# A minibinder against the four-helix bundle copper-binding protein of Nonomuraea glycinis

Target sequence: MQLREMLRTEQRPERALVAHTVRMLFDCAQACTACASACLSEERITALRKSIKNSLDCADLCEATARMLSQGGAYDVDLIRAQIRTCTEVCVRSAEECERRGRGPACVEAAHRCVESCQALLAELG

Starting binder: MSAEEEYAFRQKVRRFARRVFQELDRGEDVDEEVIERIFRETFKNSKTYERAKKYFKKMKKLYRR

The two are predicted to dock like this:
Amino acid sequence: MQLREMLRTEQRPERALVAHTVRMLFDCAQACTACASACLSEERITALRKSIKNSLDCADLCEATARMLSQGGAYDVDLIRAQIRTCTEVCVRSAEECERRGRGPACVEAAHRCVESCQALLAELG
Amino acid sequence: MSAEEEYAFRQKVRRFARRVFQELDRGEDVDEEVIERIFRETFKNSKTYERAKKYFKKMKKLYRR
């Protein structure tokens, strides 16, 4: 086994944590999609423009991150860390926007679980 | 309903939301007629259309304050 291959093997995060994080990311994407849908069902959707965009961005980023983490055998630890950090930030902003409006407690809960799992994964990735 | 069908439906929901957002972002007055047009263009087939109506009604109720 070449040194490069050996070093890459040693930087693998716990499989259970990765699987859990993927589930939380997909759950968050579904919750953000639901949140955007609820915003679009209001009579005054012009006032919800920022909330709609935040929810859509969060759903897209969570889904993309979940798909990246689900790929077998492919990793670039620096890239994955950067993606998870960005995804975590978007989830926090989405939750803050939902809290500010007083709407979407399920979205806030899904985002918080997702952030917790992403932060745990980041800590394990070093 | 299969995971693939659920995923495809959620993608259509997000596409609809983006199109409405684009109208809002341009500063246009987005009335019921514009929203209905975009809805029909997004959920073309009658089965998907009825599912989307139910989904949006459910989400409105679930996420109300």

All structures and effects on binding described here come from computation, not experiment.

## The binder's first and third helices

The first variant pairs Tyr7Arg in the binder's first helix with Tyr55Trp in its third, and the predicted consequence for binding is a large loss. Tyr7 lies against the target's Glu63 and hydrogen-bonds to it, whereas Arg7 rests on target Phe26. Trp55 only grazes target Ser37, and the whole binder shifts. Either mutation could be responsible.

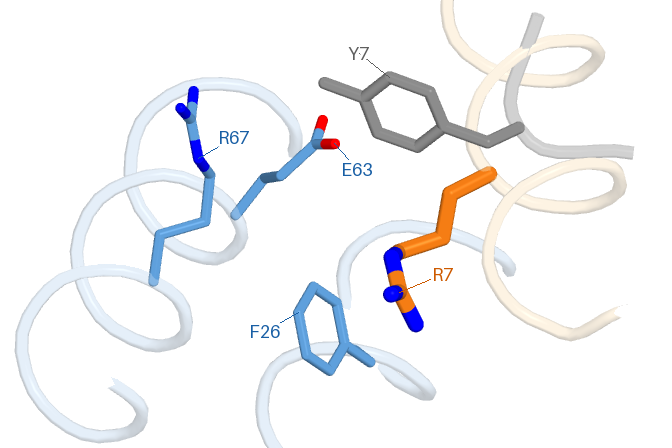
Tyr7Arg, with the old side chain gray, the new one orange, and target Phe26, Glu63 and Arg67 blue. These views use one predicted model apiece and draw its polar contacts as dashes; only those that persist from model to model count as bonds in the text.

In the starting binder, Arg14Tyr, Phe16Tyr and Val20Ala together reduce predicted binding. Positions 16 and 20 still reach target Leu40. Tyr14, however, offers a hydrogen bond to target Asp60 in place of arginine's salt bridges to both Asp60 and Glu63, which suggests that this acidic pair prefers a positive partner.

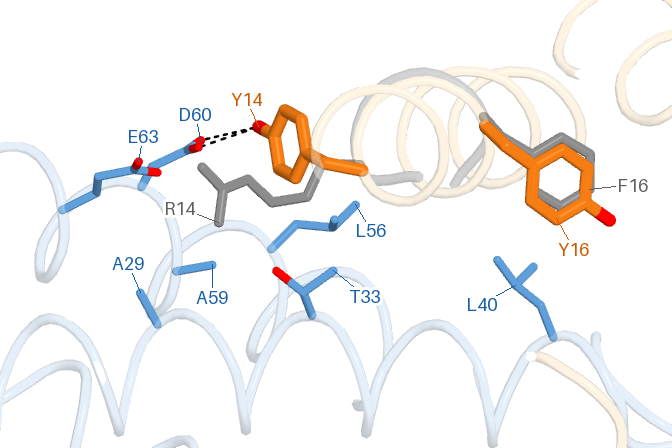
Arg14Tyr and Phe16Tyr, with target Leu40, Asp60 and Glu63.

With Arg14Ser, Phe21Tyr, Tyr55Glu and Arg65His in place, modelled binding falls sharply. Serine is too short and uncharged to replace the salt bridges, Glu55 hardly reaches target Ser37, His65 lets go of target Gly102, and the binder moves. Tyr21 alone keeps its predecessor's contacts.

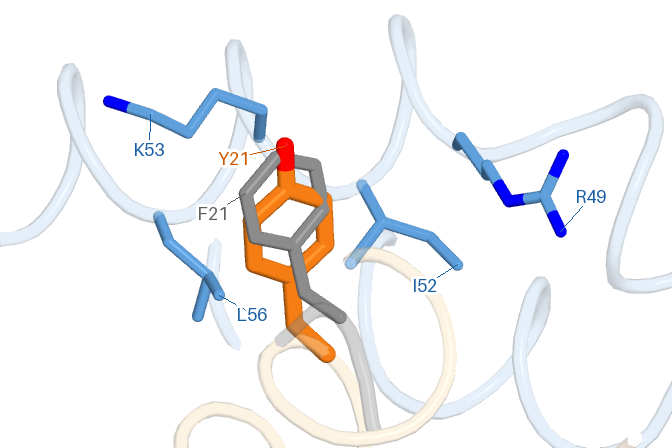
Phe21Tyr beside target Arg49, Ile52 and Lys53.

Following Arg10Phe, Phe21Tyr, Leu24Ile and Arg65Pro, the complex shows essentially unchanged predicted binding. Phe10 still lies on target Gln30, Tyr21 keeps the same neighbours, and Ile24 covers target Ile45, Thr46 and Arg49 as leucine does. Only the terminal residue loosens its hold, apparently at little cost.

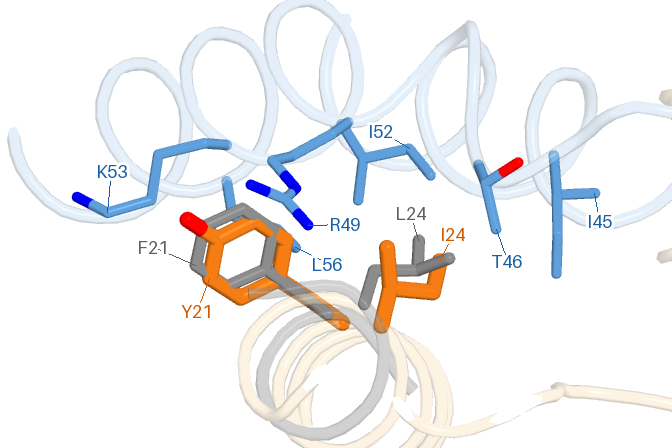
Leu24Ile and Phe21Tyr, with target Ile45, Thr46, Arg49 and Lys53.

For Phe16Leu, Val20Phe, Asp25Glu and Phe56Tyr, the computed result is a large loss of binding. In the starting design, positions 16, 20 and 56 all converge on target Leu40, while Asp25 pairs with target Arg49. Two larger side chains might crowd that leucine, but the variant cannot be placed reliably, so there are no new contacts to check this against.

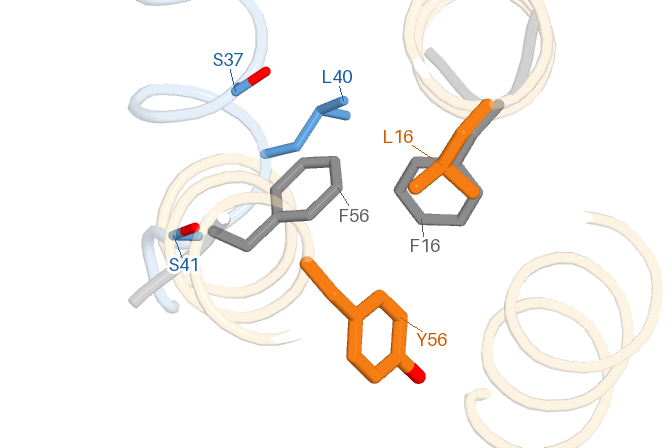
Phe56Tyr and Phe16Leu laid onto the earlier pose, with target Ser37, Leu40 and Ser41.

Again in the starting binder, Phe21Ile, Leu24Tyr, Phe56Met and Met59Asp leave predicted binding about the same. Ile21 adds contacts with target Leu40 and Ile45, while Tyr24 retains only Ile45 and Met56 only target Ser37. Asp59 replaces packing against that serine with a hydrogen bond. These gains and losses may cancel.

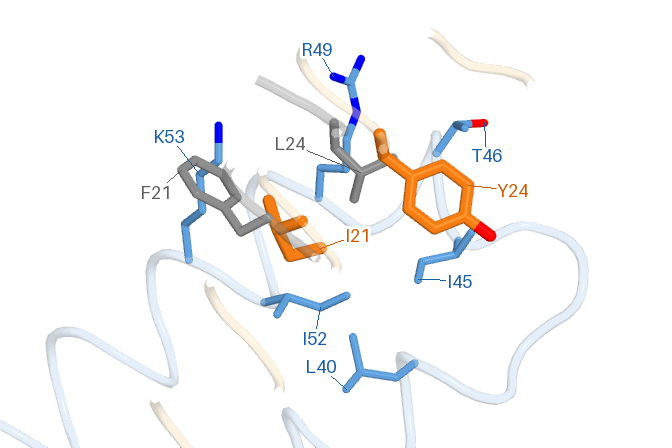
Phe21Ile and Leu24Tyr, with target Leu40, Ile45 and Arg49.

## Along the target from Leu40 to Glu63

With Phe21Tyr and Glu32Lys in place, predicted binding rises, and this becomes the best design so far. Tyr21 lies against target Arg49, Ile52 and Lys53 just as phenylalanine does. Lys32, in the second helix, comes just within reach of target Glu43, where the glutamate had no steady partner. The charge reversal may help at a distance, but the contacts do not settle which mutation matters. Both carry forward.

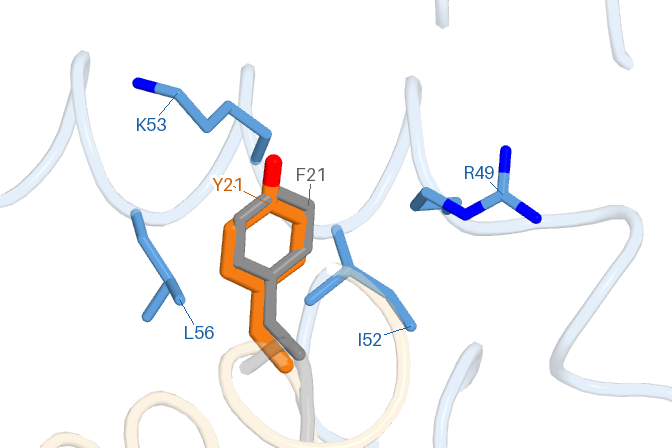
Phe21Tyr among target Arg49, Ile52, Lys53 and Leu56.

Following Arg14Lys, Phe16Leu and Ile35Val, the modelled complex shows improved binding, and all three join the best design so far. Lys14 gives up a hydrogen bond to target Thr33 but preserves the salt bridges to Asp60 and Glu63, so charge seems to matter more than arginine's shape. Leu16 still covers target Leu40, and Val35 stays peripheral. Elsewhere, binder Tyr63 gains a hydrogen bond to the backbone of target Ala31. No single mutation can be credited.

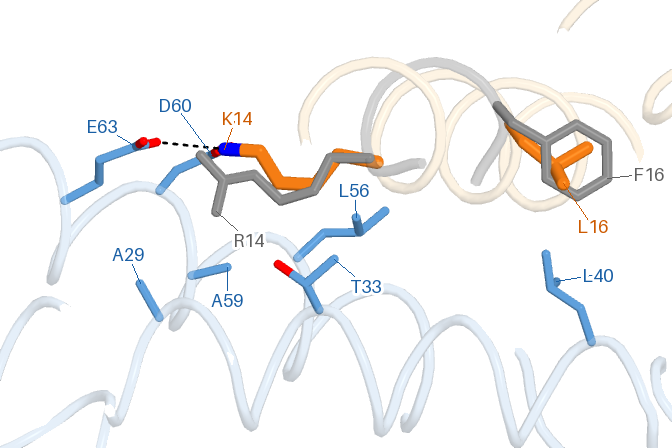
Arg14Lys and Phe16Leu, with target Thr33, Leu40, Asp60 and Glu63.

## Around the target's Ala34 and Ser37

Val13Ile, Met59Ser and Arg65Asn make no real difference to predicted binding and are not kept. Ile13 sits on target Thr33 as valine does. Ser59 retains target Ala34, adds Ala38 and hydrogen-bonds to Ser37, so a small polar residue appears to fit here. Asn65 loses a contact that was already marginal.

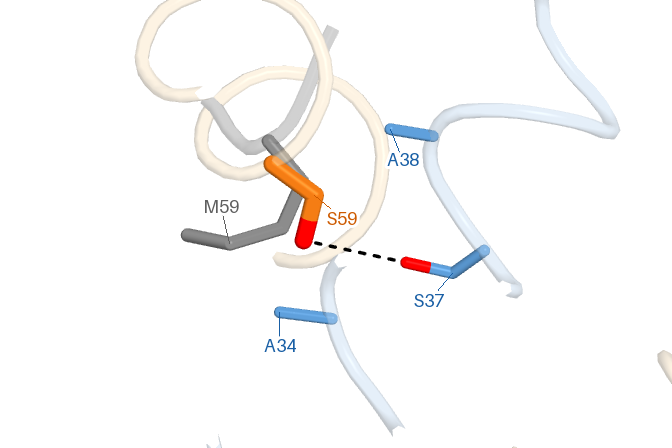
Met59Ser beside target Ala34, Ser37 and Ala38.

In the best design so far, Tyr7Trp, Ala17Ser, Tyr55Phe and Phe56Ser reduce computed binding. Trp7 loses the hydrogen bond that Tyr7 now makes to target Arg67. Ser56 hydrogen-bonds to target Ser41 and the backbone of Ser37 but abandons Leu40, while Ser17 sets a polar group against target Leu56. Phe55 stays in contact. Poorer cover for the two leucines is one plausible cost.

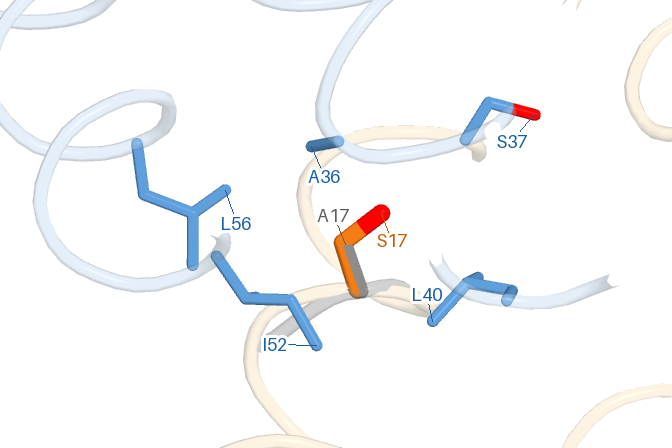
Ala17Ser, with target Ala36, Leu40 and Leu56.

With Leu24Asp, Met59Trp, Tyr63Phe and Arg65Gly in place, expected binding falls steeply. Binder Tyr63 normally nestles among target Ala34, Cys35, Ala38, Gly104 and Cys107, but Phe63 makes no steady contact. The missing hydroxyl could explain that, as could the bulky Trp59 one turn away. Asp24 gains a salt bridge to target Arg49 but leaves Ile45, and Gly65 has no lasting partner.

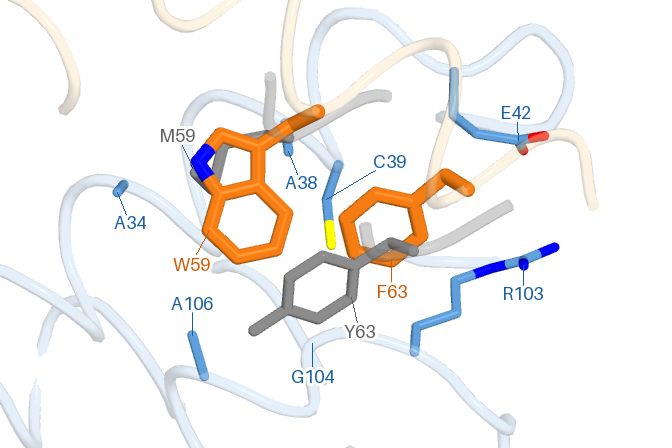
Tyr63Phe and Met59Trp, with the old binder laid onto the new pose beside target Ala34, Ala38 and Gly104.

Following Arg10Leu, Ala17Phe, Tyr55Met and Tyr63Lys, predicted binding is severely impaired. No dependable arrangement of the complex emerges, so only the old contacts offer clues. Ala17 sits directly against target Leu56, where a phenyl ring may not fit, and lysine is probably a poor substitute for the Tyr63 ring on a largely nonpolar patch.

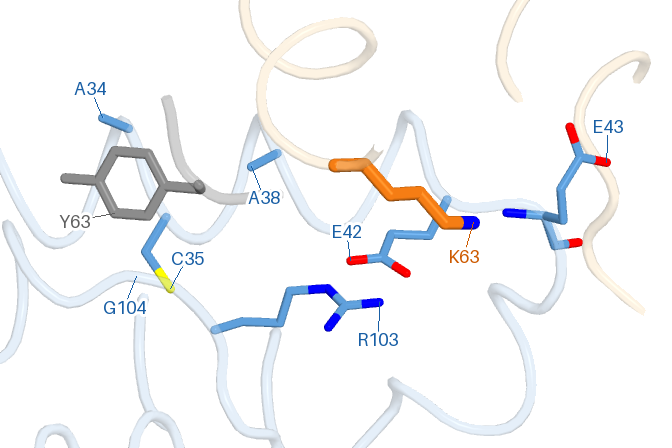
Tyr63Lys laid onto the earlier pose, with target Ala34, Cys35, Ala38 and Gly104.

Tyr55His, Phe56Ile and Met59Ala, all in the third helix, bring a loss of modelled binding. His55 trades packing on target Ala34 for a hydrogen bond to Ser37, and Ala59 still reaches Ala34, but Ile56 loses target Leu40. Binder Tyr63 also leaves target Ala31 and Ala34 for Cys39, Arg101 and Arg103. Being hydrophobic may not be enough at position 56 without sufficient reach.

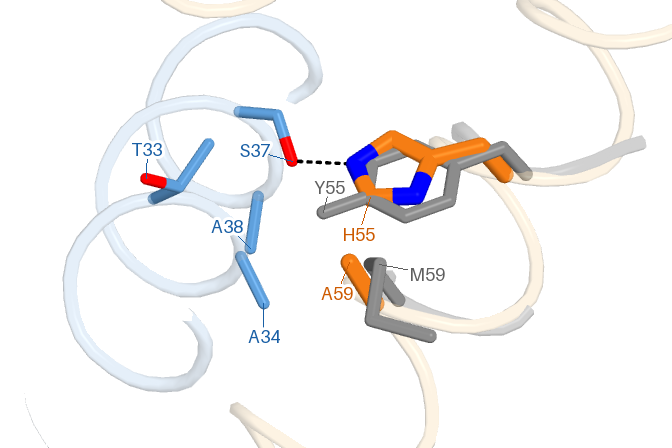
Met59Ala and Tyr55His, with target Ala34, Ser37 and Ala38.

In the same binder, Ala17Gly, Arg18Gln, Lys60Glu and Tyr63His weaken predicted binding. Gly17 lacks the methyl group that meets target Leu56, and Gln18 forfeits a salt bridge to target Asp60. His63 keeps much of tyrosine's packing but misses target Cys107 and the Ala31 backbone, while Glu60 remains on target Ser41. Several small losses may be adding up.

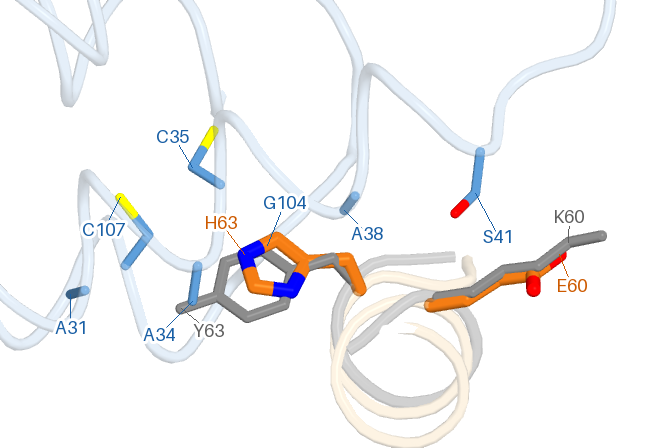
Tyr63His and Lys60Glu, with target Ala31, Ser41 and Cys107.

## The target's Thr33 and its charged residues

With Ser2Thr, Val13Ile, Glu23Lys and Phe56Met in place, computed binding rises, and all four enter the best design so far. Ile13 keeps target Thr33, and the long, flexible Met56 reaches target Ser37 and Leu40 as phenylalanine does. Positions 2 and 23 make no steady contact before or after. Since the partners are unchanged, the contacts do not explain the gain.

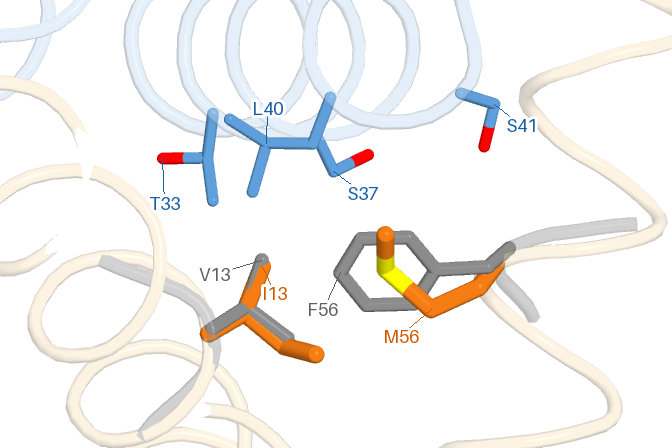
Phe56Met and Val13Ile, with target Thr33, Ser37 and Leu40.

Following Ile13Trp, Arg18Glu and Lys60Trp, the complex is predicted to be much weaker. Glu18 puts a negative charge beside target Asp60, turning a salt bridge into a likely repulsion. Trp13 lies on target Ser37 instead of Thr33, and Trp60 spreads over target Ala38 and Ser41. Binder Lys14 also loses target Thr33, Leu56 and Glu63, perhaps displaced by the added bulk.

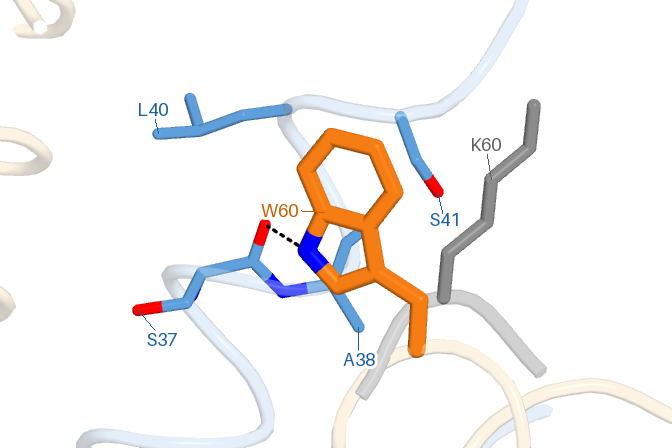
Lys60Trp beside target Ala38 and Ser41.

For Gln11Lys, Asp25Glu and Lys53Arg, the computed effect on binding is negligible, and none is kept. Lys11 drops glutamine's hydrogen bond to target Glu63, so a nearby positive charge does not guarantee a salt bridge. Glu25 preserves the pairing with target Arg49, and binder position 53 remains out of steady contact.

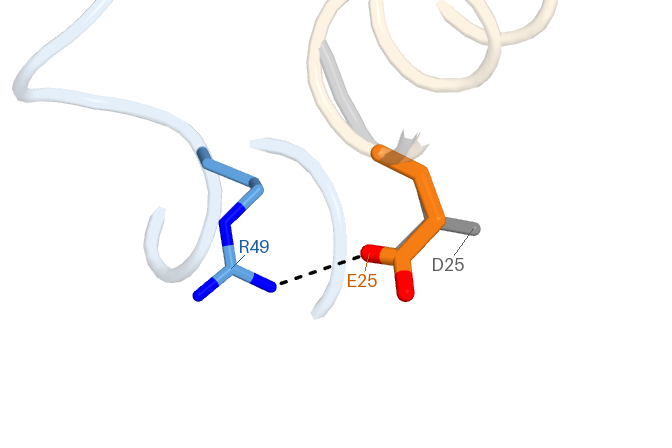
Asp25Glu with target Arg49.

In this binder, Tyr7Trp and Lys14Gly reduce predicted binding. Trp7 exchanges target Arg67 for a hydrogen bond to Glu63. Gly14 loses both salt bridges and most of lysine's packing against target Thr33 and Leu56. That looks the likelier cause, although both variants containing Trp7 fare worse.

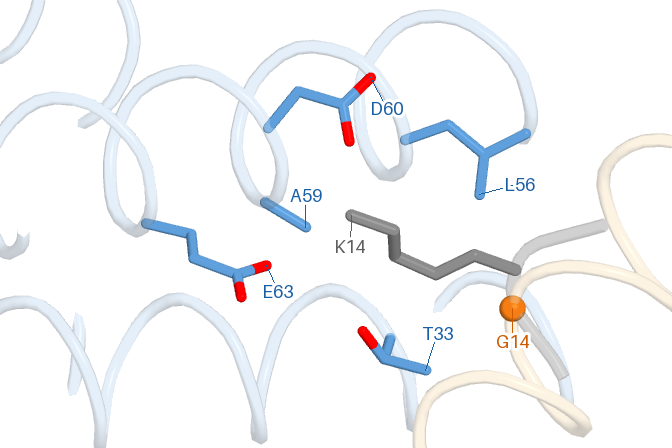
Lys14Gly, with target Thr33, Leu56, Asp60 and Glu63.

With Arg10Tyr, Lys14Asp, Tyr21Trp and Asp31Thr in place, modelled binding falls a long way. Asp14 removes the salt bridges and presents a negative charge to an acidic surface, which probably contributes. Trp21 leaves target Arg49 to lie on Ile52, Lys53 and Leu56. Tyr10 stays on target Gln30, and position 31 still only brushes target Ile45.

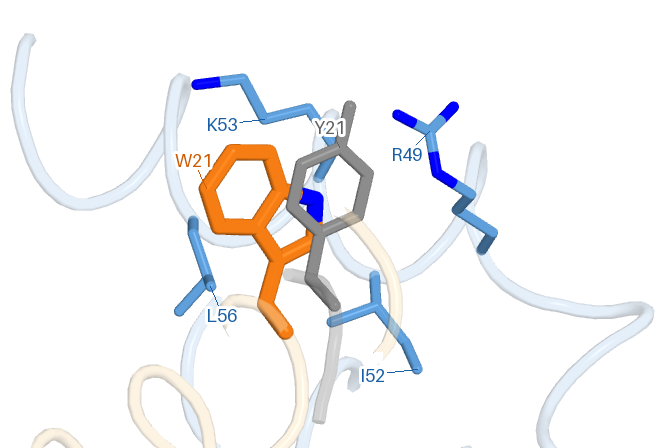
Tyr21Trp among target Arg49, Ile52, Lys53 and Leu56.

## The whole interface

The best design overall carries Ser2Thr, Val13Ile, Arg14Lys, Phe16Leu, Phe21Tyr, Glu23Lys, Glu32Lys, Ile35Val and Phe56Met. It is predicted to bind far better than the starting design, through a confidently modelled interface.

Final binder: MTAEEEYAFRQKIKRLARRVYQKLDRGEDVDKEVVERIFRETFKNSKTYERAKKYMKKMKKLYRR

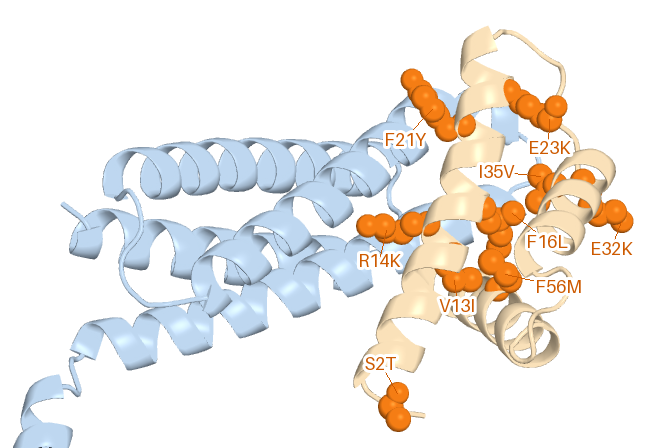
The final complex, with the target pale blue, the binder pale orange and the mutated side chains as orange spheres.

The predictions favor a first helix that complements the target's charges: lysine or arginine at binder position 14 for target Asp60 and Glu63, arginine at 18 for Asp60, and either acidic residue at 25 for target Arg49. Around these they favor close packing, with binder Leu16 and Val20 on target Leu40, a small Ala17 on target Leu56, Tyr21 along target Arg49 and Lys53, and leucine or isoleucine at 24 on target Ile45.

In the third helix, they favor methionine or phenylalanine at 56 to reach target Leu40, and tyrosine at 63 to fill the patch around target Ala34 and bond to the Ala31 backbone. Binder Tyr7 and Tyr55 also look worth keeping, while positions 10, 59 and 65 accept some variety.

The changes to avoid are a neutral or acidic residue at 14 or 18, any replacement of Ala17 or Tyr63, a shorter side chain at 56, and large aromatics at 13 or 20. Each of these appears only alongside other mutations, so the warnings are inferences from the variants predicted to bind less well.